# Fitting a minibinder to the helices of YgaV

A glutamate stood out on one helix of YgaV, a putative HTH-type transcriptional regulator from the Rhizobium/Agrobacterium group. In the starting complex, lysines and aromatic rings from an 81-residue minibinder gathered around it. Nothing here was measured: structures and binding effects alike were computational predictions.

Target sequence: MPNDTNFDDEARLLALLANEKRLLIAGLLLDNELNVGELAKRVGLSQSALSQHLARLREGKVVTTRRDAQTIYYSTTHYGVRKILATLSEIYDQSTATLRNAS

Starting binder: SNADEKAKLFTLEEIQDAHKFLLSLQSGYGGLIRKASEAEKAGKISPEEAEELRAKFEAKRAHVEKLIKVVEAMIAAKRRQ

Here is the predicted structure of the unmutated complex.
């Protein structure tokens, strides 16, 4: 029976992603493979501040890296990131029209 | 416990932020349940549609409530450190 271990992993992911910038970063990396410079531009952070967030996400195994020559690219396939974003969309992007016609 | 071990990876502030986030999700699902009932009362959706939406959102809120309990245990564990 899934129990404390299953929910502990979800709670840990939420602790990593409750930060507004880390959630944005994780969301961008679901659909894109990006280097630090590209990601910093999209998030509006210095590369130093971004690197600290990426280190936390990598330490938490939310993102992975790929090296291409001198460039490191970040991405994620973490299903929990997709679930959290879907949950937020359901709560905050759902409208009266969605309730009227949603299925 | 496993919650105690995993709490060591985070600051108390980070765990408290997760707690606040989860409380906002709990409240958000409560709002969606109320909106389904209001839409039914206004004739915008059928009673059957309203019950399906309420049941769906109640199940999701219950899941969030279990996560809240885990995070509260992590907070307690962190304060023992």
């Amino acid at each position: 029976m899934p129990n404390d271990t299953n929910f502990d992993d979800e709670a840990r992911l939420l602790a990593l992603l409750a930060n507004e910038k880390r959630l944005l970063i994780a969301g961008l990396l679901l659909d894109n493979e990006l280097n630090v410079g590209e990601l910093a531009k999209r998030v509006g952070l210095s590369q130093s501040a971004l690197s600290q967030h990426l280190a936390r996400l990598r330490e938490g195994k939310v993102v992975t890296t790929r090296r291409d020559a001198q460039t490191i690219y970040y991405s994620t396939t973490h299903y929990g990131v997709r679930k959290i974003l879907a949950t937020l969309s359901e709560i905050y992007d759902q409208s009266t029209a969605t309730l009227r016609n949603a299925s | 416990s496993n919650a105690d071990e995993k709490a060591k990876l985070f600051t108390l502030e980070e765990i408290q932020d997760a707690h606040k986030f989860l409380l906002s999700l709990q409240s958000g699902y409560g709002g969606l349940i109320r909106k389904a009932s209001e839409a039914e009362k206004a004739g915008k959706i059928s009673p059957e549609e309203a019950e399906e939406l309420r049941a769906k959102f109640e199940a999701k809120r219950a899941h969030v409530e279990k996560l809240i309990k885990v995070v509260e245990a992590m907070i307690a564990a962190k304060r023992r450190q």

That glutamate was E90. The target's site also included a nonpolar patch around L14, I84, L88 and I91, and the arginines R12, R22 and R56. Each mutant was made from the best design so far, called the template, and compared with it.

## The flanks of the site

The first mutant combined L32A and S37E in the binder's second helix, where L32 rested on target I91 and S37 had no steady partner. The model suggested that the pair greatly hindered recognition of the target. No reliable complex emerged. Lost leucine packing may have mattered, but its effect could not be separated from the added charge.

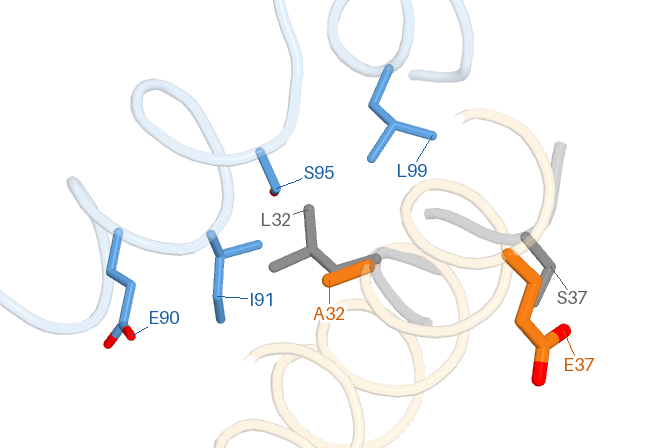
L32A and S37E near target E90, I91, S95 and L99, with old side chains gray, new ones orange and target residues blue. Here and below, any dashes link polar atoms that lie close in one sampled model; the text counts only contacts that most of the models share.

L9E changed a first-helix leucine that only grazed target R56. This variant seemed, in the prediction, to bind more strongly, and it became the template. The glutamate lay against target R12, formed a salt bridge with it, and made a backbone hydrogen bond to target R56. An acid probably suited these positive surroundings better than leucine. Elsewhere, binder K56 gained contact with target S103.

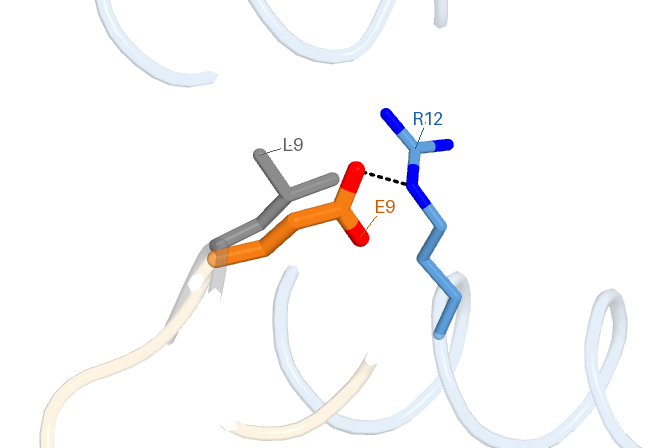
L9E beside target R12.

## The middle helix and its aromatic neighbors

D17L replaced a second-helix aspartate that brushed target A18. For this binder, predicted association was strongly disfavored relative to the template. Leucine made no better contact, while binder F10, A18 and K56 lost their respective contacts with target R56, L14 and S103. The binder may have shifted as a whole.

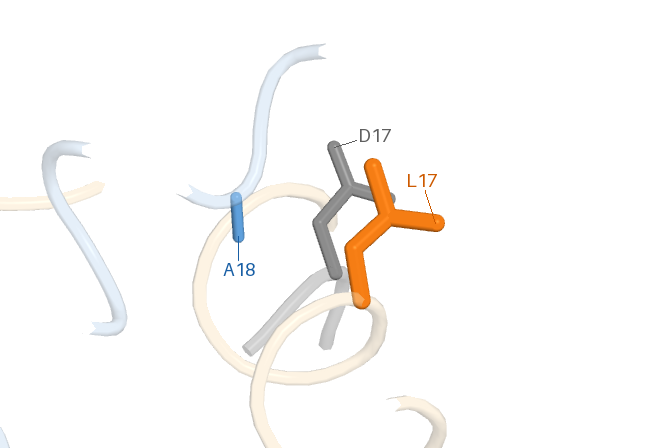
D17L beside target A18.

F21H came with F57L. Binder F21 had nestled against target L14, I84 and L88, and F57, on the third helix, against target E90 and A102. When both edits were introduced, modelled binding declined sharply. The binder could not be placed with confidence. Polar histidine plausibly suited the greasy patch poorly, though either edit could have contributed.

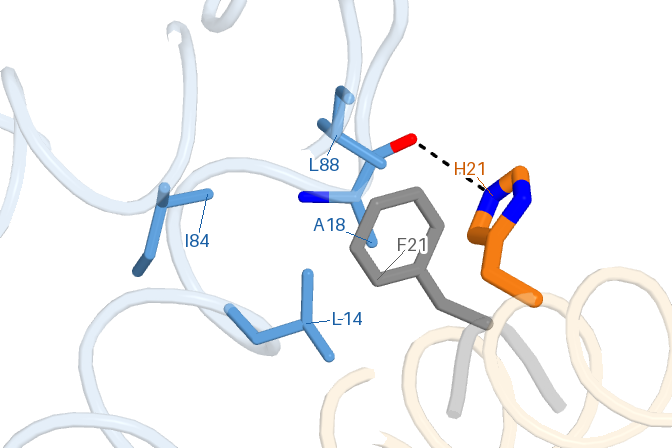
F21H among target L14, A18, I84 and L88.

The next mutant paired K35R with F57Y. The lysine had only skimmed target Q94 and L99, while the ring touched target E90 and A102. With both in place, the binder was predicted to bind about the same, so the template stayed. R35 hydrogen-bonded to target Q94 and Y57 still leaned on E90, but binder E9 and K56 lost packing against target R12 and S103. Gains and losses may have cancelled.

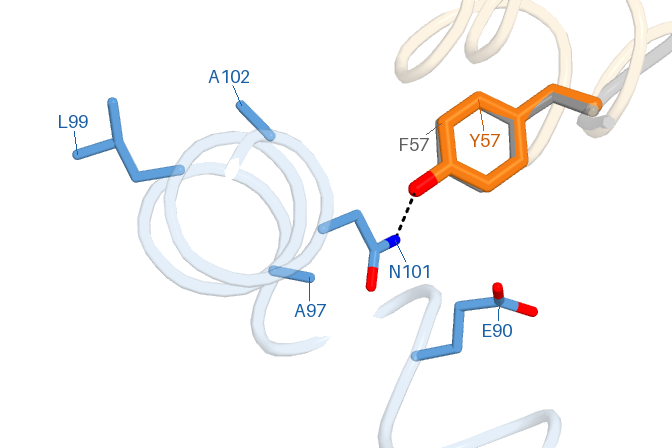
F57Y near target E90, A97, L99, N101 and A102.

D17V returned to the aspartate at the fringe of target A18. Swapped into the template, it severely impaired computed binding. Valine did settle against that alanine, but binder F10, A18 and F21 lost target R56, L14 and I84, respectively. Both nonpolar replacements had fared badly, suggesting a role for the aspartate that its direct contacts did not explain.

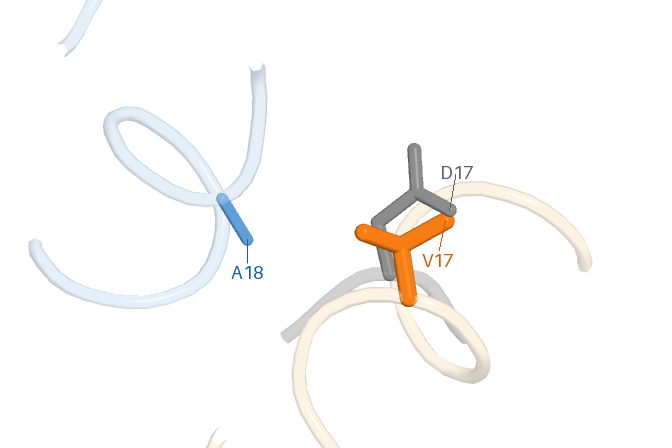
D17V beside target A18.

## Around the target's E90

A55R and F57L altered the third helix, where A55 had no steady target contact and F57 met target E90 and A102. The model suggested that the pair hindered recognition. R55 found no partner, L57 scarcely reached E90, and binder A18 lost target L14. The smaller side chain at 57 may have covered the surface less well, although the arginine could not be cleared of blame.

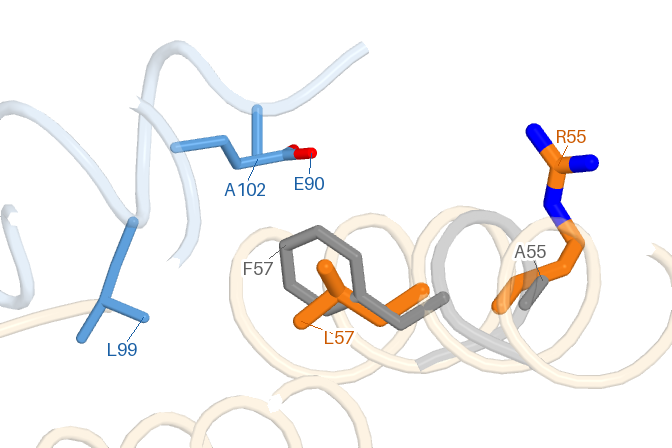
F57L and A55R with target E90, L99 and A102.

K60Q changed a third-helix lysine that lay along target E90 and formed a salt bridge with it. The variant seemed to bind far less strongly than the template in the model. Glutamine hardly touched E90, and binder A18 and K56 lost target L14 and S103. A neutral amide cannot supply an ion pair, which was the likely problem.

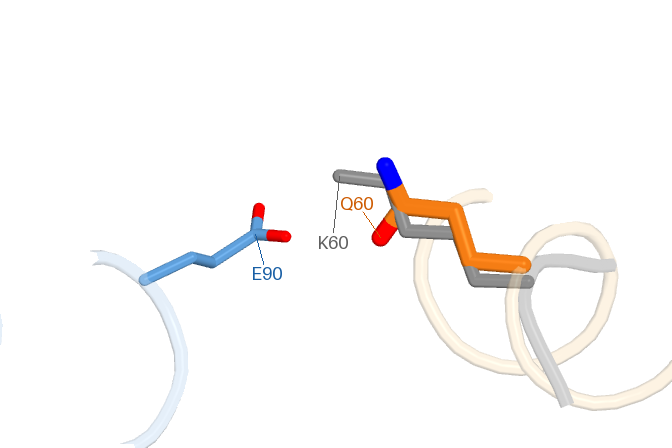
K60Q beside target E90.

F21V and K60D together replaced the ring on target L14, I84 and L88 and the lysine paired with target E90. For this binder, computed association was heavily disfavored. No dependable arrangement was found. Valine would fill less of the patch and aspartate could repel E90, but their shares were unresolved.

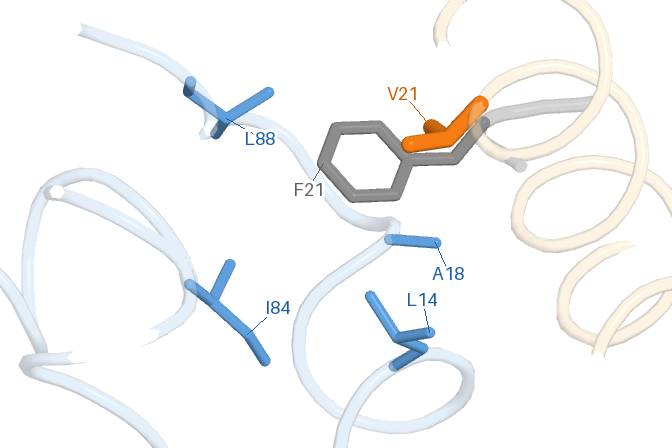
F21V among target L14, A18, I84 and L88.

## The target's L14 and nearby arginines

F10I was paired with A18M. Binder F10, in a loop, touched target R12, A15, L16 and R56, while binder A18, on the second helix, sat against target L14 and A15. When these edits entered the template, predicted binding fell steeply. The model gave no trustworthy complex. Isoleucine may have lacked the ring's breadth, or methionine may have crowded a tight spot.

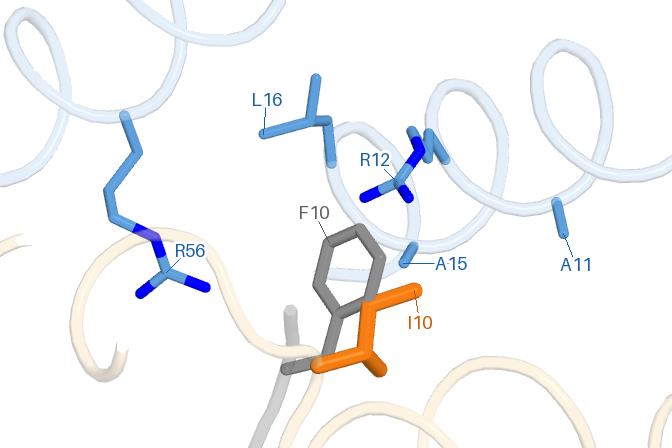
F10I among target A11, R12, A15, L16 and R56.

E14A trimmed a second-helix glutamate that formed salt bridges with target R22 and R56. With alanine in place, the binder was expected to bind far worse. It had no convincing placement on the target. Since this edit came alone, it suggested that pairing with those arginines helped anchor the binder.

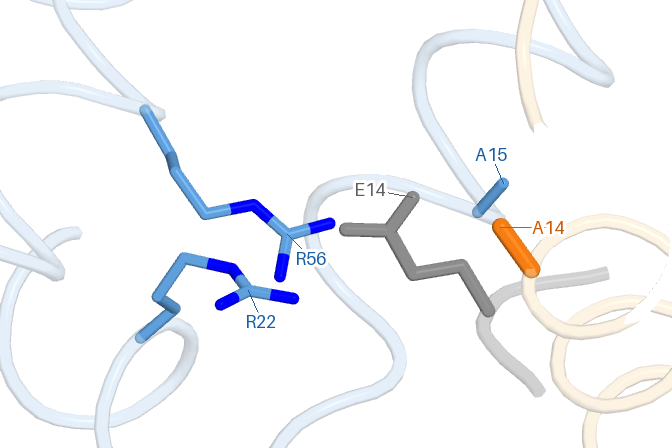
E14A near target A15, R22 and R56.

L22D put an acid where a second-helix leucine rested on target L14. Swapped into the template, it impaired modelled binding. Aspartate only grazed L14, and binder A18 lost that contact, although binder F21 gained target A18 and binder L67 reached L14. A short, charged side chain was probably a poor neighbor for leucine.

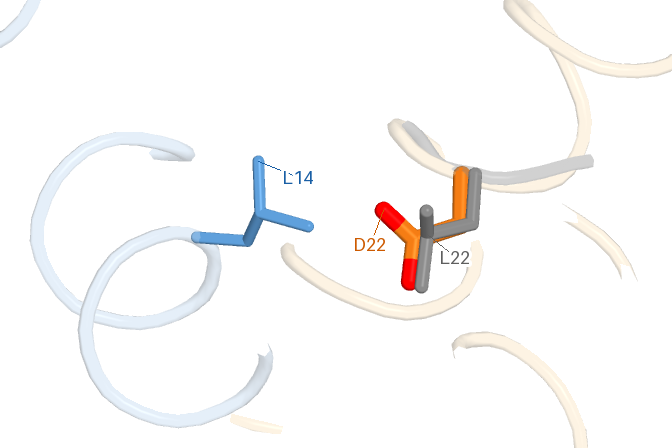
L22D beside target L14.

## From E90 to the target's tail

K60Y placed an aromatic ring at the lysine bridged to target E90. The model suggested that this greatly hindered recognition. No reliable complex resulted. Like glutamine and aspartate, tyrosine lacked the positive charge that this position appeared to need.

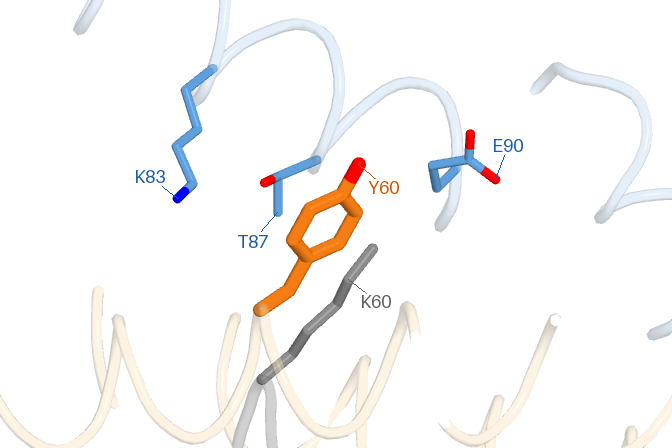
K60Y near target K83, T87 and E90.

K56L changed another third-helix lysine, which in the template touched target A102 and S103 and hydrogen-bonded to the backbone of A102. This variant was predicted to bind far less strongly. Leucine made no steady target contact, and binder A18 again lost target L14. Lysine's reach and polar tip may have helped hold the target's tail.

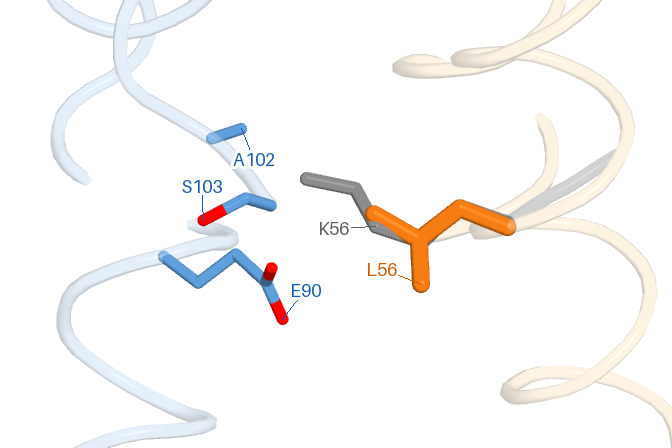
K56L near target E90, A102 and S103.

## Along the target's first helix

A18F came with Y29H. Binder A18 faced target L14 and A15, while Y29, farther along the second helix, lay on target T87 and I91 and hydrogen-bonded to E90. For this binder, predicted association was strongly disfavored. Its position could not be resolved. Crowding by phenylalanine and the shorter reach of histidine were both possible causes.

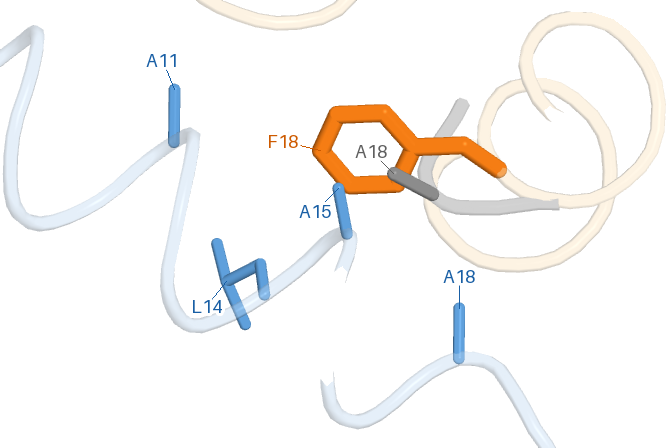
Binder A18F facing target A11, L14, A15 and A18.

A18L and L67V changed that same alanine and a third-helix leucine touching target F7 and E10. When they were introduced, computed binding dropped sharply. Again there was no dependable complex. Every enlargement of binder A18 had fared badly, hinting at limited room, but each had come with a second edit.

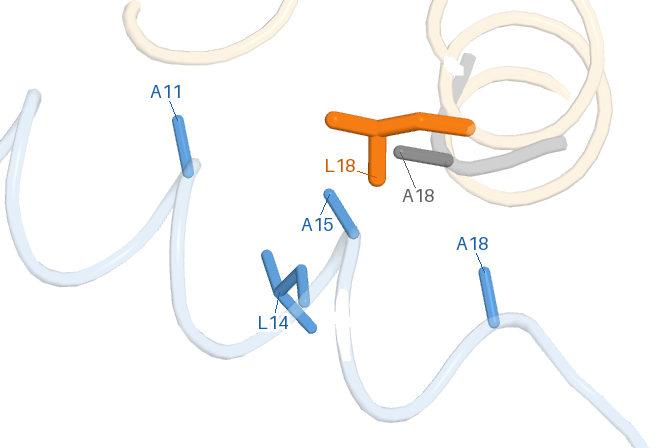
Binder A18L facing target A11, L14, A15 and A18.

K6P and E9L altered the binder's first helix, where K6 touched target D8 and E9 paired with target R12. With both in place, the binder was expected to bind worse. Proline had no steady contact, and L9 kept the backbone hydrogen bond to target R56 but lost R12. Undoing the salt bridge probably hurt, and proline may also have disturbed the helix.

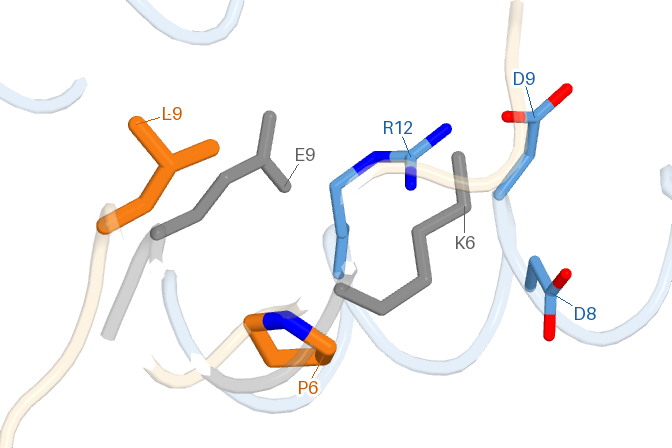
K6P and E9L near target D8, D9 and R12.

K6M and F57Y replaced the lysine on target D8 and the ring on target E90 and A102. Swapped into the template, they greatly boosted predicted binding and were both kept. M6 lay against target D8 and R12, and Y57 against E90. Binder D17 settled onto target A18, while binder K56 lost target S103. Methionine may have offered packing without placing a positive charge beside R12. The earlier even result for F57Y with K35R pointed toward K6M, but neither edit was tested alone.

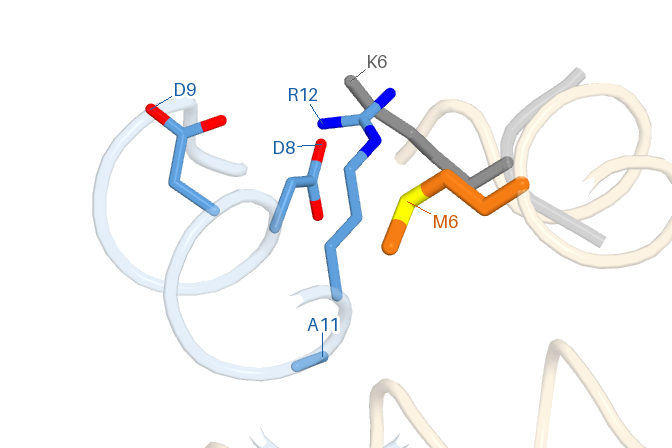
K6M near target D8, D9, A11 and R12.

## The whole interface

The best design overall carried K6M, L9E and F57Y. It had a confidently modelled interface and was predicted to bind far better than the starting binder.

Final binder: SNADEMAKEFTLEEIQDAHKFLLSLQSGYGGLIRKASEAEKAGKISPEEAEELRAKYEAKRAHVEKLIKVVEAMIAAKRRQ

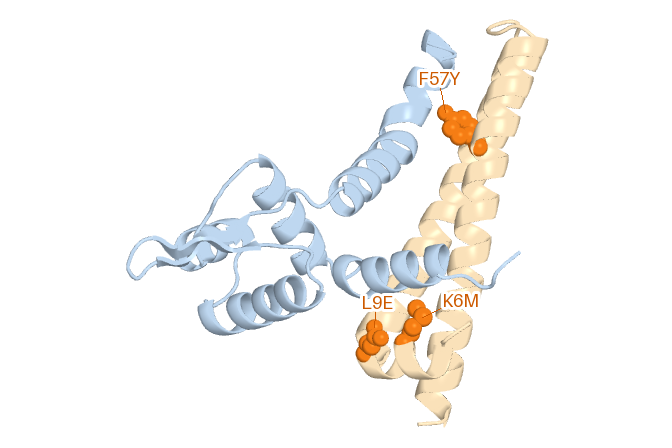
The final complex, with the target pale blue, the binder pale orange and the side chains changed by K6M, L9E and F57Y as orange spheres.

The predictions favored a nonpolar center flanked by matched charges. In the center, binder F21 and L22 covered target L14, while binder L25, Y29 and L32 met target I91, though only L22 was probed alone. On the flanks, the model preferred acids at binder positions 9 and 14 for the target's arginines, lysine at 60 for E90, and lysine at 56 over leucine. Methionine at 6 and tyrosine at 57 were favored as a pair.

The changes to avoid, by these predictions, were removing those charges, replacing binder D17 with a nonpolar residue, and putting an acid at 22. More tentatively, since the evidence came from paired edits, they favored keeping binder position 18 small and positions 10, 21 and 57 large and aromatic.